Target, a bacterial DUF305 domain-containing protein: MKARNTLFAVLMLSLPAISAEHSEMKMTDMSTSASSQEYMAGMKDMHDKMMAAVNESDPDKAFAKGMVAHHEGAIAMAETELKYGKVPKMRKLAQDIIKAQKGEIEQMNKWLDSQK

Starting design, an 89-residue minibinder: MSQLEKMLEKLKEYRDKSEEPAKELFDMMMDYVEAGIKNPNGKKPFIIAAIAAFIQNFYAMAEADPKKAKEYEKLAKELEKLLDEYINS

The predicted pose of the binder on its target:
């Protein structure tokens, strides 16, 4: 039973290992793994939104915009953990982060929309 | 030299020693610190929240990339020291 799956895993690992030698010449690109690329994308999105908020002249709007961006970034990291992560304690933390922060984002966005 | 200026110098040092993607993460962190240097009023909590998010991202990337895990964890711990110094300044 396991022999078939083991053979496929070995073939998959062997092919990437050959490619890994080449990729070790260290592409100057962002990441060597899909999850690392997703973490980077989430950080770039958070960065753009938080930097837009840092110069907001109304302190209540700055707080709301900055905290929405921060929470969205935390949720994005948590979602990436759930997609790729295997450690149960970290996966549980990720679920708790998503649950706790979605309500706060909704409230802050609703307030921001009312200020247009 | 202010604590934000000290932090900026350290972030530049880590960026210059880093490869991508860490180099880009340091560039992004520097933007927040530079904004605080330009106009520090009321920005301390904002900068703390931003840097903390980047620290967590380094820990997440360490989990995601075993080949670079020790490097990312080391950088995260150095950033925790810098952030602690800023918080307590």
């Amino acid at each position: 039973m396991k022999a078939r799956n083991t053979l496929f895993a070995v073939l998959m690992l062997s092919l990437p290992a050959i490619s890994a030698e080449h990729s070790e010449m260290k592409m100057t690109d962002m990441s060597t793994s899909a999850s690392s690329q997703e973490y980077m994308a989430g950080m770039k999105d958070m960065h753009d939104k938080m930097m837009a908020a840092v110069n907001e002249s109304d302190p209540d709007k700055a707080f709301a915009k900055g905290m929405v961006a921060h929470h969205e970034g935390a949720i994005a990291m948590a979602e990436t953990e759930l997609k790729y992560g295997k450690v149960p304690k970290m996966r549980k933390l990720a679920q708790d982060i998503i649950k706790a922060q979605k309500g706060e984002i909704e409230q802050m966005n609703k307030w921001l929309d009312s200020q247009k | 030299m202010s604590q934000l200026e000290k932090m900026l110098e350290k972030l530049k040092e880590y960026r210059d020693k880093s490869e991508e993607p860490a180099k880009e993460l340091f560039d992004m962190m520097m933007d927040y610190v530079e904004a605080g240097i330009k106009n520090p009023n009321g920005k301390k909590p904002f900068i703390i929240a931003a840097i903390a998010a980047f620290i967590q991202n380094f820990y997440a990337m360490a989990e995601a990339d075993p080949k670079k895990a020790k490097e990312y964890e080391k950088l995260a711990k150095e950033l925790e020291k810098l952030l602690d110094e800023y918080i307590n300044s």

The site was a helical, methionine-rich surface of the target. Binder helix 2 lay along target M40, M43, K44, H47 and M51, while helix 3 covered a stretch that included target Y39, M46, M50, V54, M67, H70 and M77. All structures and binding effects here were computed, and are presumably fair estimates rather than measurements. Each trial modified the best design so far, the incumbent, and was compared with it.

Trial 1 combined Y32→V, Q56→L and N57→W and was predicted to weaken binding greatly. Binder Y32 had hydrogen-bonded to target H47, Q56 had grazed target M77, and N57 had rested against target M43 and M77. The variant could not be placed reliably, and the three effects could not be separated.

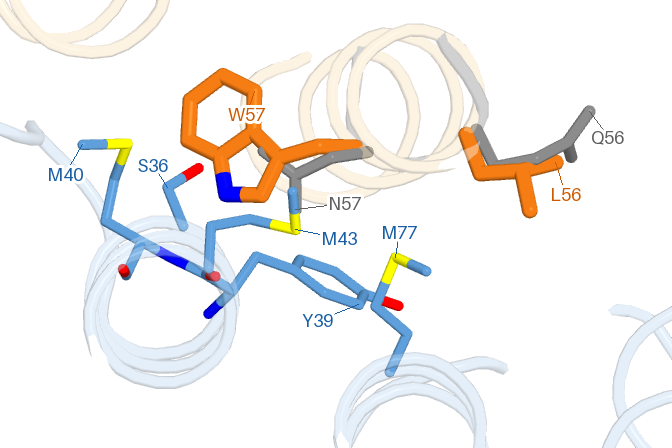
N57→W and Q56→L near target Y39, M43 and M77, with old side chains gray, new ones orange and target residues blue. Throughout, dashed lines are the polar contacts of just the one model drawn; the text follows the consensus of the predictions, so the two can differ.

In trial 2, L25→E, D65→Y and K67→Y gave a much poorer predicted binder. Binder L25 had touched target M40 and M43, whereas the two loop residues had made little or no contact. A carboxylate beside methionines may have been costly, but there was no dependable model to show it.

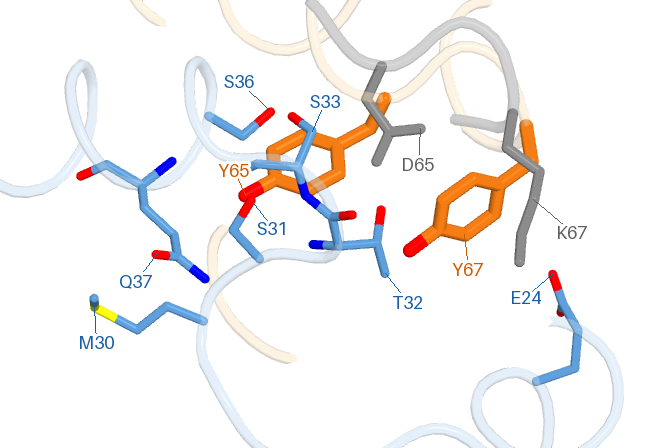
D65→Y and K67→Y near target T32, S33 and S36.

Trial 3, with Y32→V, Q56→Y and M61→D, came out far behind in the prediction. Besides removing the ring at binder position 32, it put a charge where M61 had made nonpolar contact with target Y39 and M40. Either change could explain why no clear binding mode emerged.

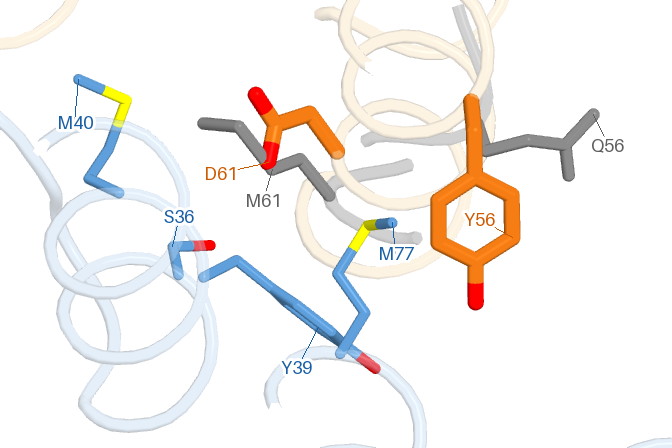
Q56→Y and M61→D near target Y39, M40 and M77.

L25→F, A49→T and A60→I, in trial 4, were expected to hurt considerably. All three enlarged side chains already in contact: L25 with target M40 and M43, A49 with target M67 and H70, and A60 with target Y39. Crowding was plausible, although the variant's placement was uncertain.

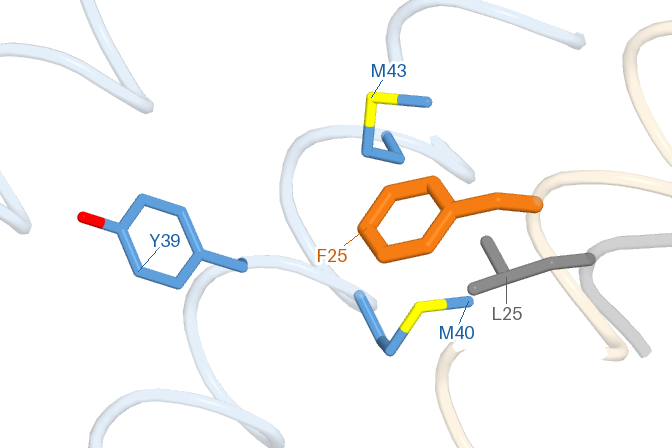
L25→F beside target Y39, M40 and M43.

Trial 5 made N57→F alone and left predicted binding about the same. The ring kept target M43 and M77 and also reached M30, Y39 and M40. However, the binder shifted, its L25 losing target M43 and its Y32 losing a hydrogen bond to the target H47 backbone. Gains and losses may have cancelled, and the starting design remained the incumbent.

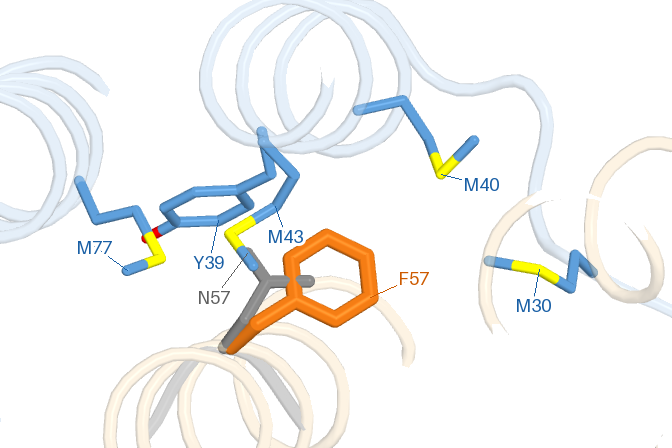
N57→F among target M30, Y39, M40, M43 and M77.

With P21→K in trial 6, the modelled interaction became much weaker. The compact proline in binder helix 2 had sat against target M40. A long, charged lysine probably suited that spot poorly, though no trustworthy complex was obtained.

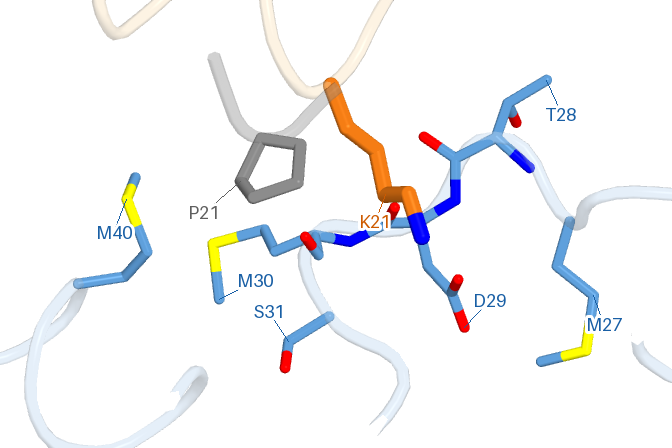
P21→K near target M30 and M40.

Trial 7 introduced A50→E, which was predicted to weaken binding sharply. The binder's alanine had met target M50, and the variant found no definite position. Glutamate presumably forced both bulk and an unpaired charge into a close nonpolar contact.

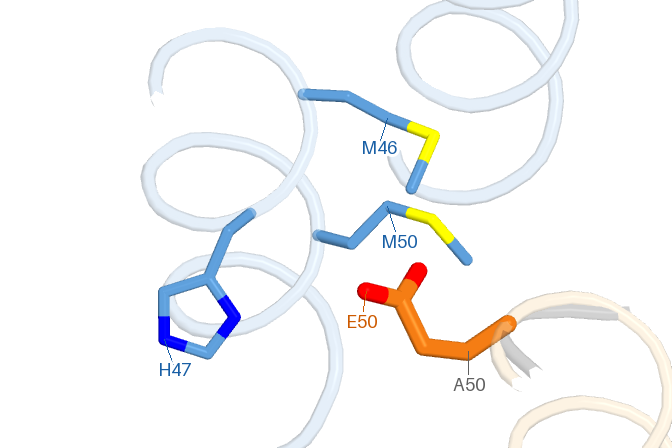
Binder A50→E beside target M46, H47 and M50.

Y32→V on its own, in trial 8, made a far poorer predicted binder. The tyrosine had lain against target H47, M50 and M51 and hydrogen-bonded to the histidine's side chain and backbone. No reliable structure resulted, but a short, branched valine probably could not span that surface. This substitution could have sufficed to set back trials 1 and 3.

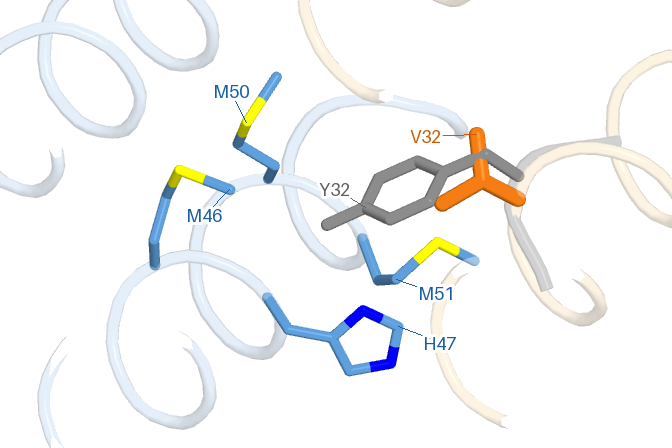
Y32→V beside target H47, M50 and M51.

In trial 9, E24→L fell far behind in the prediction. Binder E24 had touched target M40 and formed a salt bridge with target K44. Leucine could not pair with that charge, a likely cause, although the variant's binding mode was unresolved.

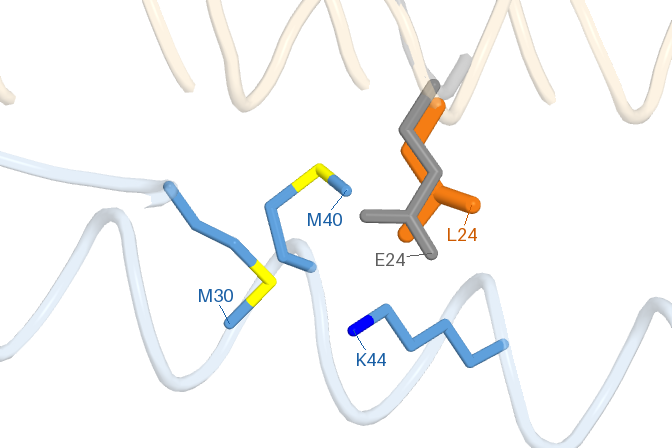
E24→L near target M30, M40 and K44.

Trial 10 made Y32→F, which was predicted to strengthen binding and was carried forward. With some repositioning of the binder, phenylalanine retained target H47, M50 and M51 without the hydrogen bonds. Set beside the valine result, this suggested that the ring mattered, while the hydroxyl may not have repaid the cost of leaving water.

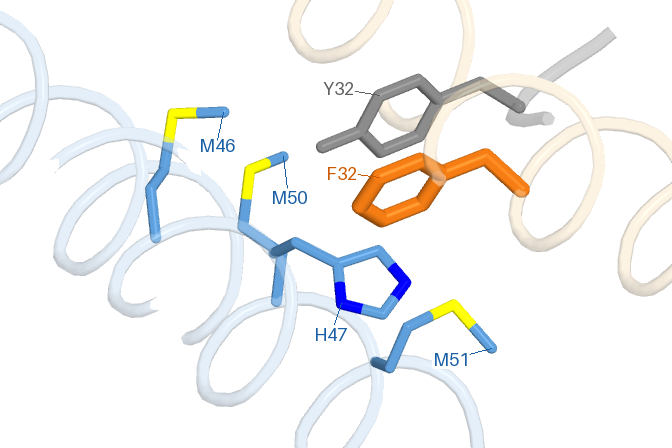
Y32→F beside target H47, M50 and M51.

After F46→L in trial 11, the modelled interaction grew stronger, and the leucine joined the incumbent. Binder F46 had contacted target M50, A53, V54 and G66. As the binder shifted, leucine kept target V54 and G66 and exchanged the others for A62, F63 and M67. A smaller, nonplanar side chain perhaps fitted better between these target helices.

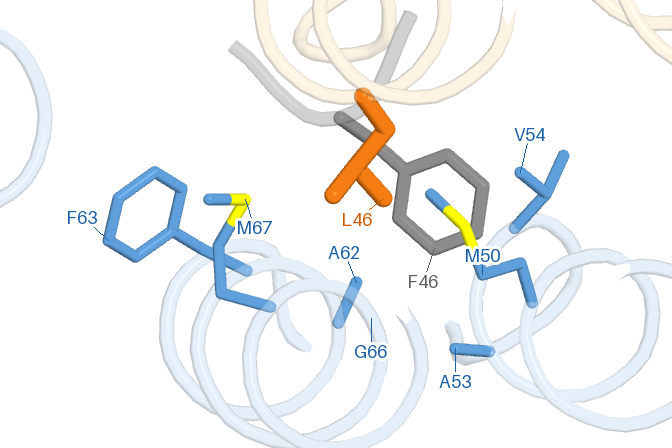
Binder F46→L among target M50, V54, A62, F63, G66 and M67.

Trial 12 combined K17→E, A53→F and D65→E and came out ahead in the prediction, so all three were kept. Binder A53 had reached only target M46, whereas phenylalanine also met M43, H70, G73 and M77, plausibly using room left by the glycine. Binder E65 hydrogen-bonded to target S33, where aspartate had only brushed T32, and position 17 made no lasting contact. Binder F58 also gained target M43. The new ring was the likeliest contributor, but no substitution was isolated.

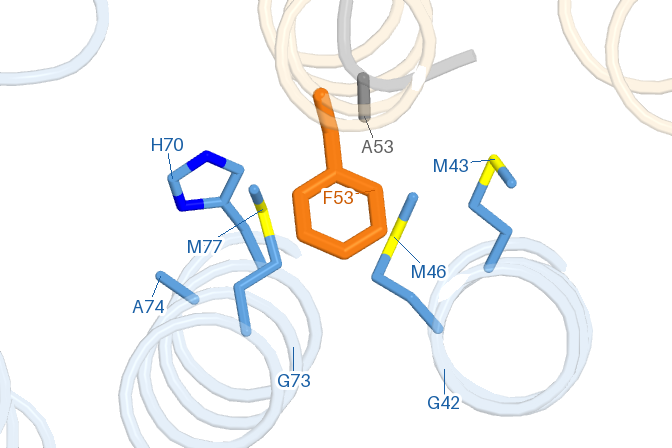
Binder A53→F among target M43, M46, H70, G73 and M77.

In trial 13, E24→Q, N57→I and L75→K were together expected to hurt greatly. Neutral Q24 touched target M40 but lost the salt bridge to K44, echoing trial 9. Binder I57 kept target M43 and M77. Position 75 lay off the interface, where lysine might have disturbed the binder's own fold. The cause remained open.

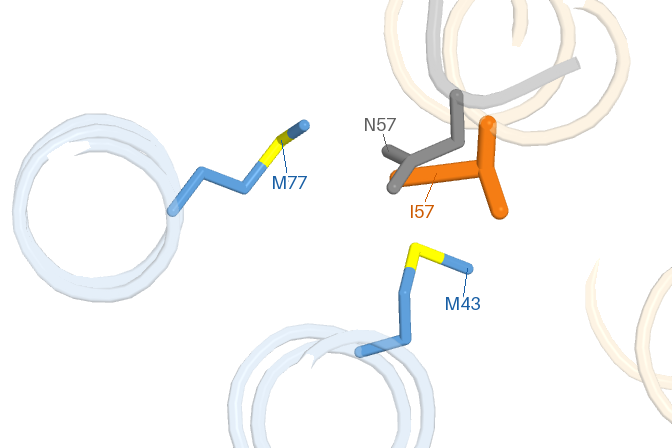
N57→I beside target M43 and M77.

L25→N, E63→G and A64→S made the modelled interaction much weaker in trial 14. Binder N25 kept target M43 and added M40, S64 gained a hydrogen bond to target S35, and F58 lost target M43. These contacts hardly explained so large a decline. A polar amide among methionines, or a helix loosened by glycine, may have contributed.

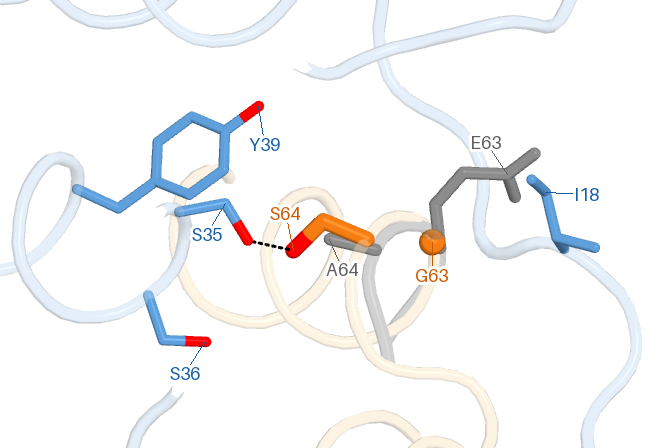
A64→S and E63→G near target S35, S36 and Y39.

Trial 15 introduced N57→Y and yielded a much poorer predicted binder. Tyrosine kept target M43 but traded M77 for Y39, while binder L46, F58 and M61 lost target M67, M43 and Y39, respectively. Since phenylalanine had been tolerated in trial 5, the trouble may have been the hydroxyl, or reduced room now that binder F53 sat one helical turn away.

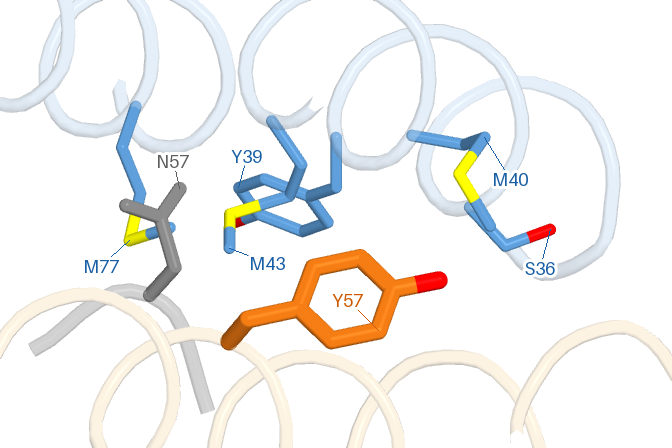
N57→Y near target Y39, M43 and M77.

E17→L, in trial 16, was predicted to weaken binding markedly. Neither residue at this position in binder helix 1 touched the target consistently, yet the binder docked differently. Direct contacts offered no explanation.

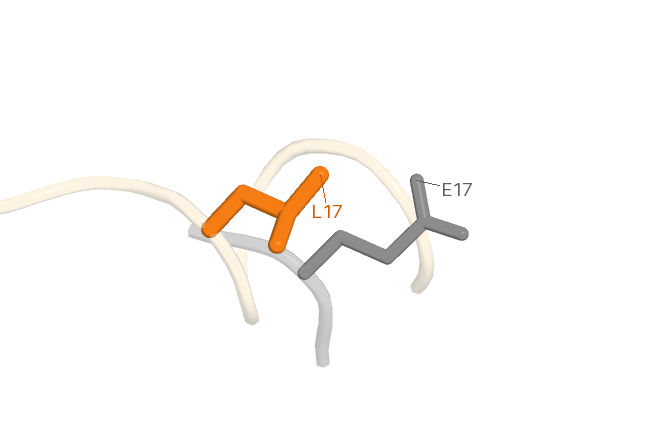
E17→L, with no target residue close enough to be drawn.

Trial 17 brought together N57→Y, E63→G and A64→S and came out far behind in the prediction. Binder Y57 again lost target M77, F58 and M61 again lost target M43 and Y39, and G63 and S64 made only glancing contacts. The two added substitutions did not rescue the tyrosine.

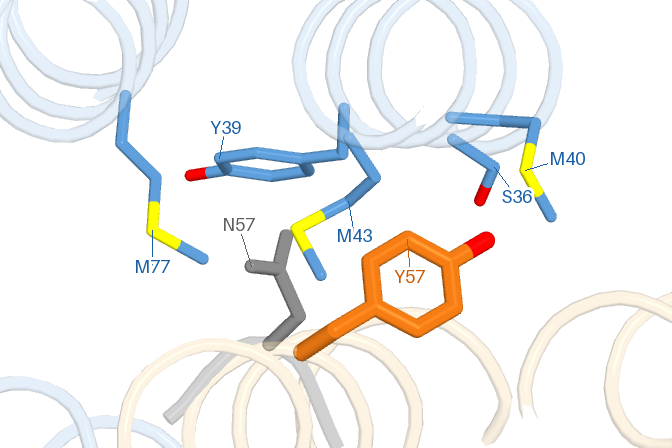
N57→Y near target Y39, M40, M43 and M77.

The best design overall came from trial 12. It carried K17→E, Y32→F, F46→L, A53→F and D65→E, had a confidently modelled interface, and was a far better predicted binder than the start.

Final design: MSQLEKMLEKLKEYRDESEEPAKELFDMMMDFVEAGIKNPNGKKPLIIAAIAFFIQNFYAMAEAEPKKAKEYEKLAKELEKLLDEYINS

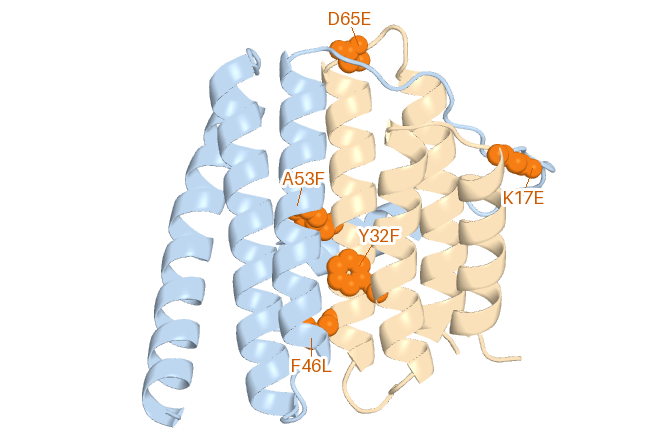
The final complex, with the target pale blue, the binder pale orange and side chains that differ from the start as orange spheres.

The predictions favored a largely nonpolar face on binder helices 2 and 3, sized to the target's methionine-rich surface. That meant phenylalanine at 32 against target H47, M50 and M51, leucine at 46 against target V54, F63 and M67, and, on the evidence of a combined trial, phenylalanine at 53 near target G73. Binder P21, L25, M28, F54, F58 and M61 completed this face. The favored polar residues had specific partners: binder E24 with target K44, D31 with target H47, and E65 with target S33.

The predictions disfavored lysine at binder position 21, glutamate at 50, valine at 32, loss of the charge at 24 and, less certainly, polar residues at 25 and 61. Nothing tried at 57 improved on asparagine, even with additional contacts, and leucine at 17 was expected to hurt despite lying off the interface.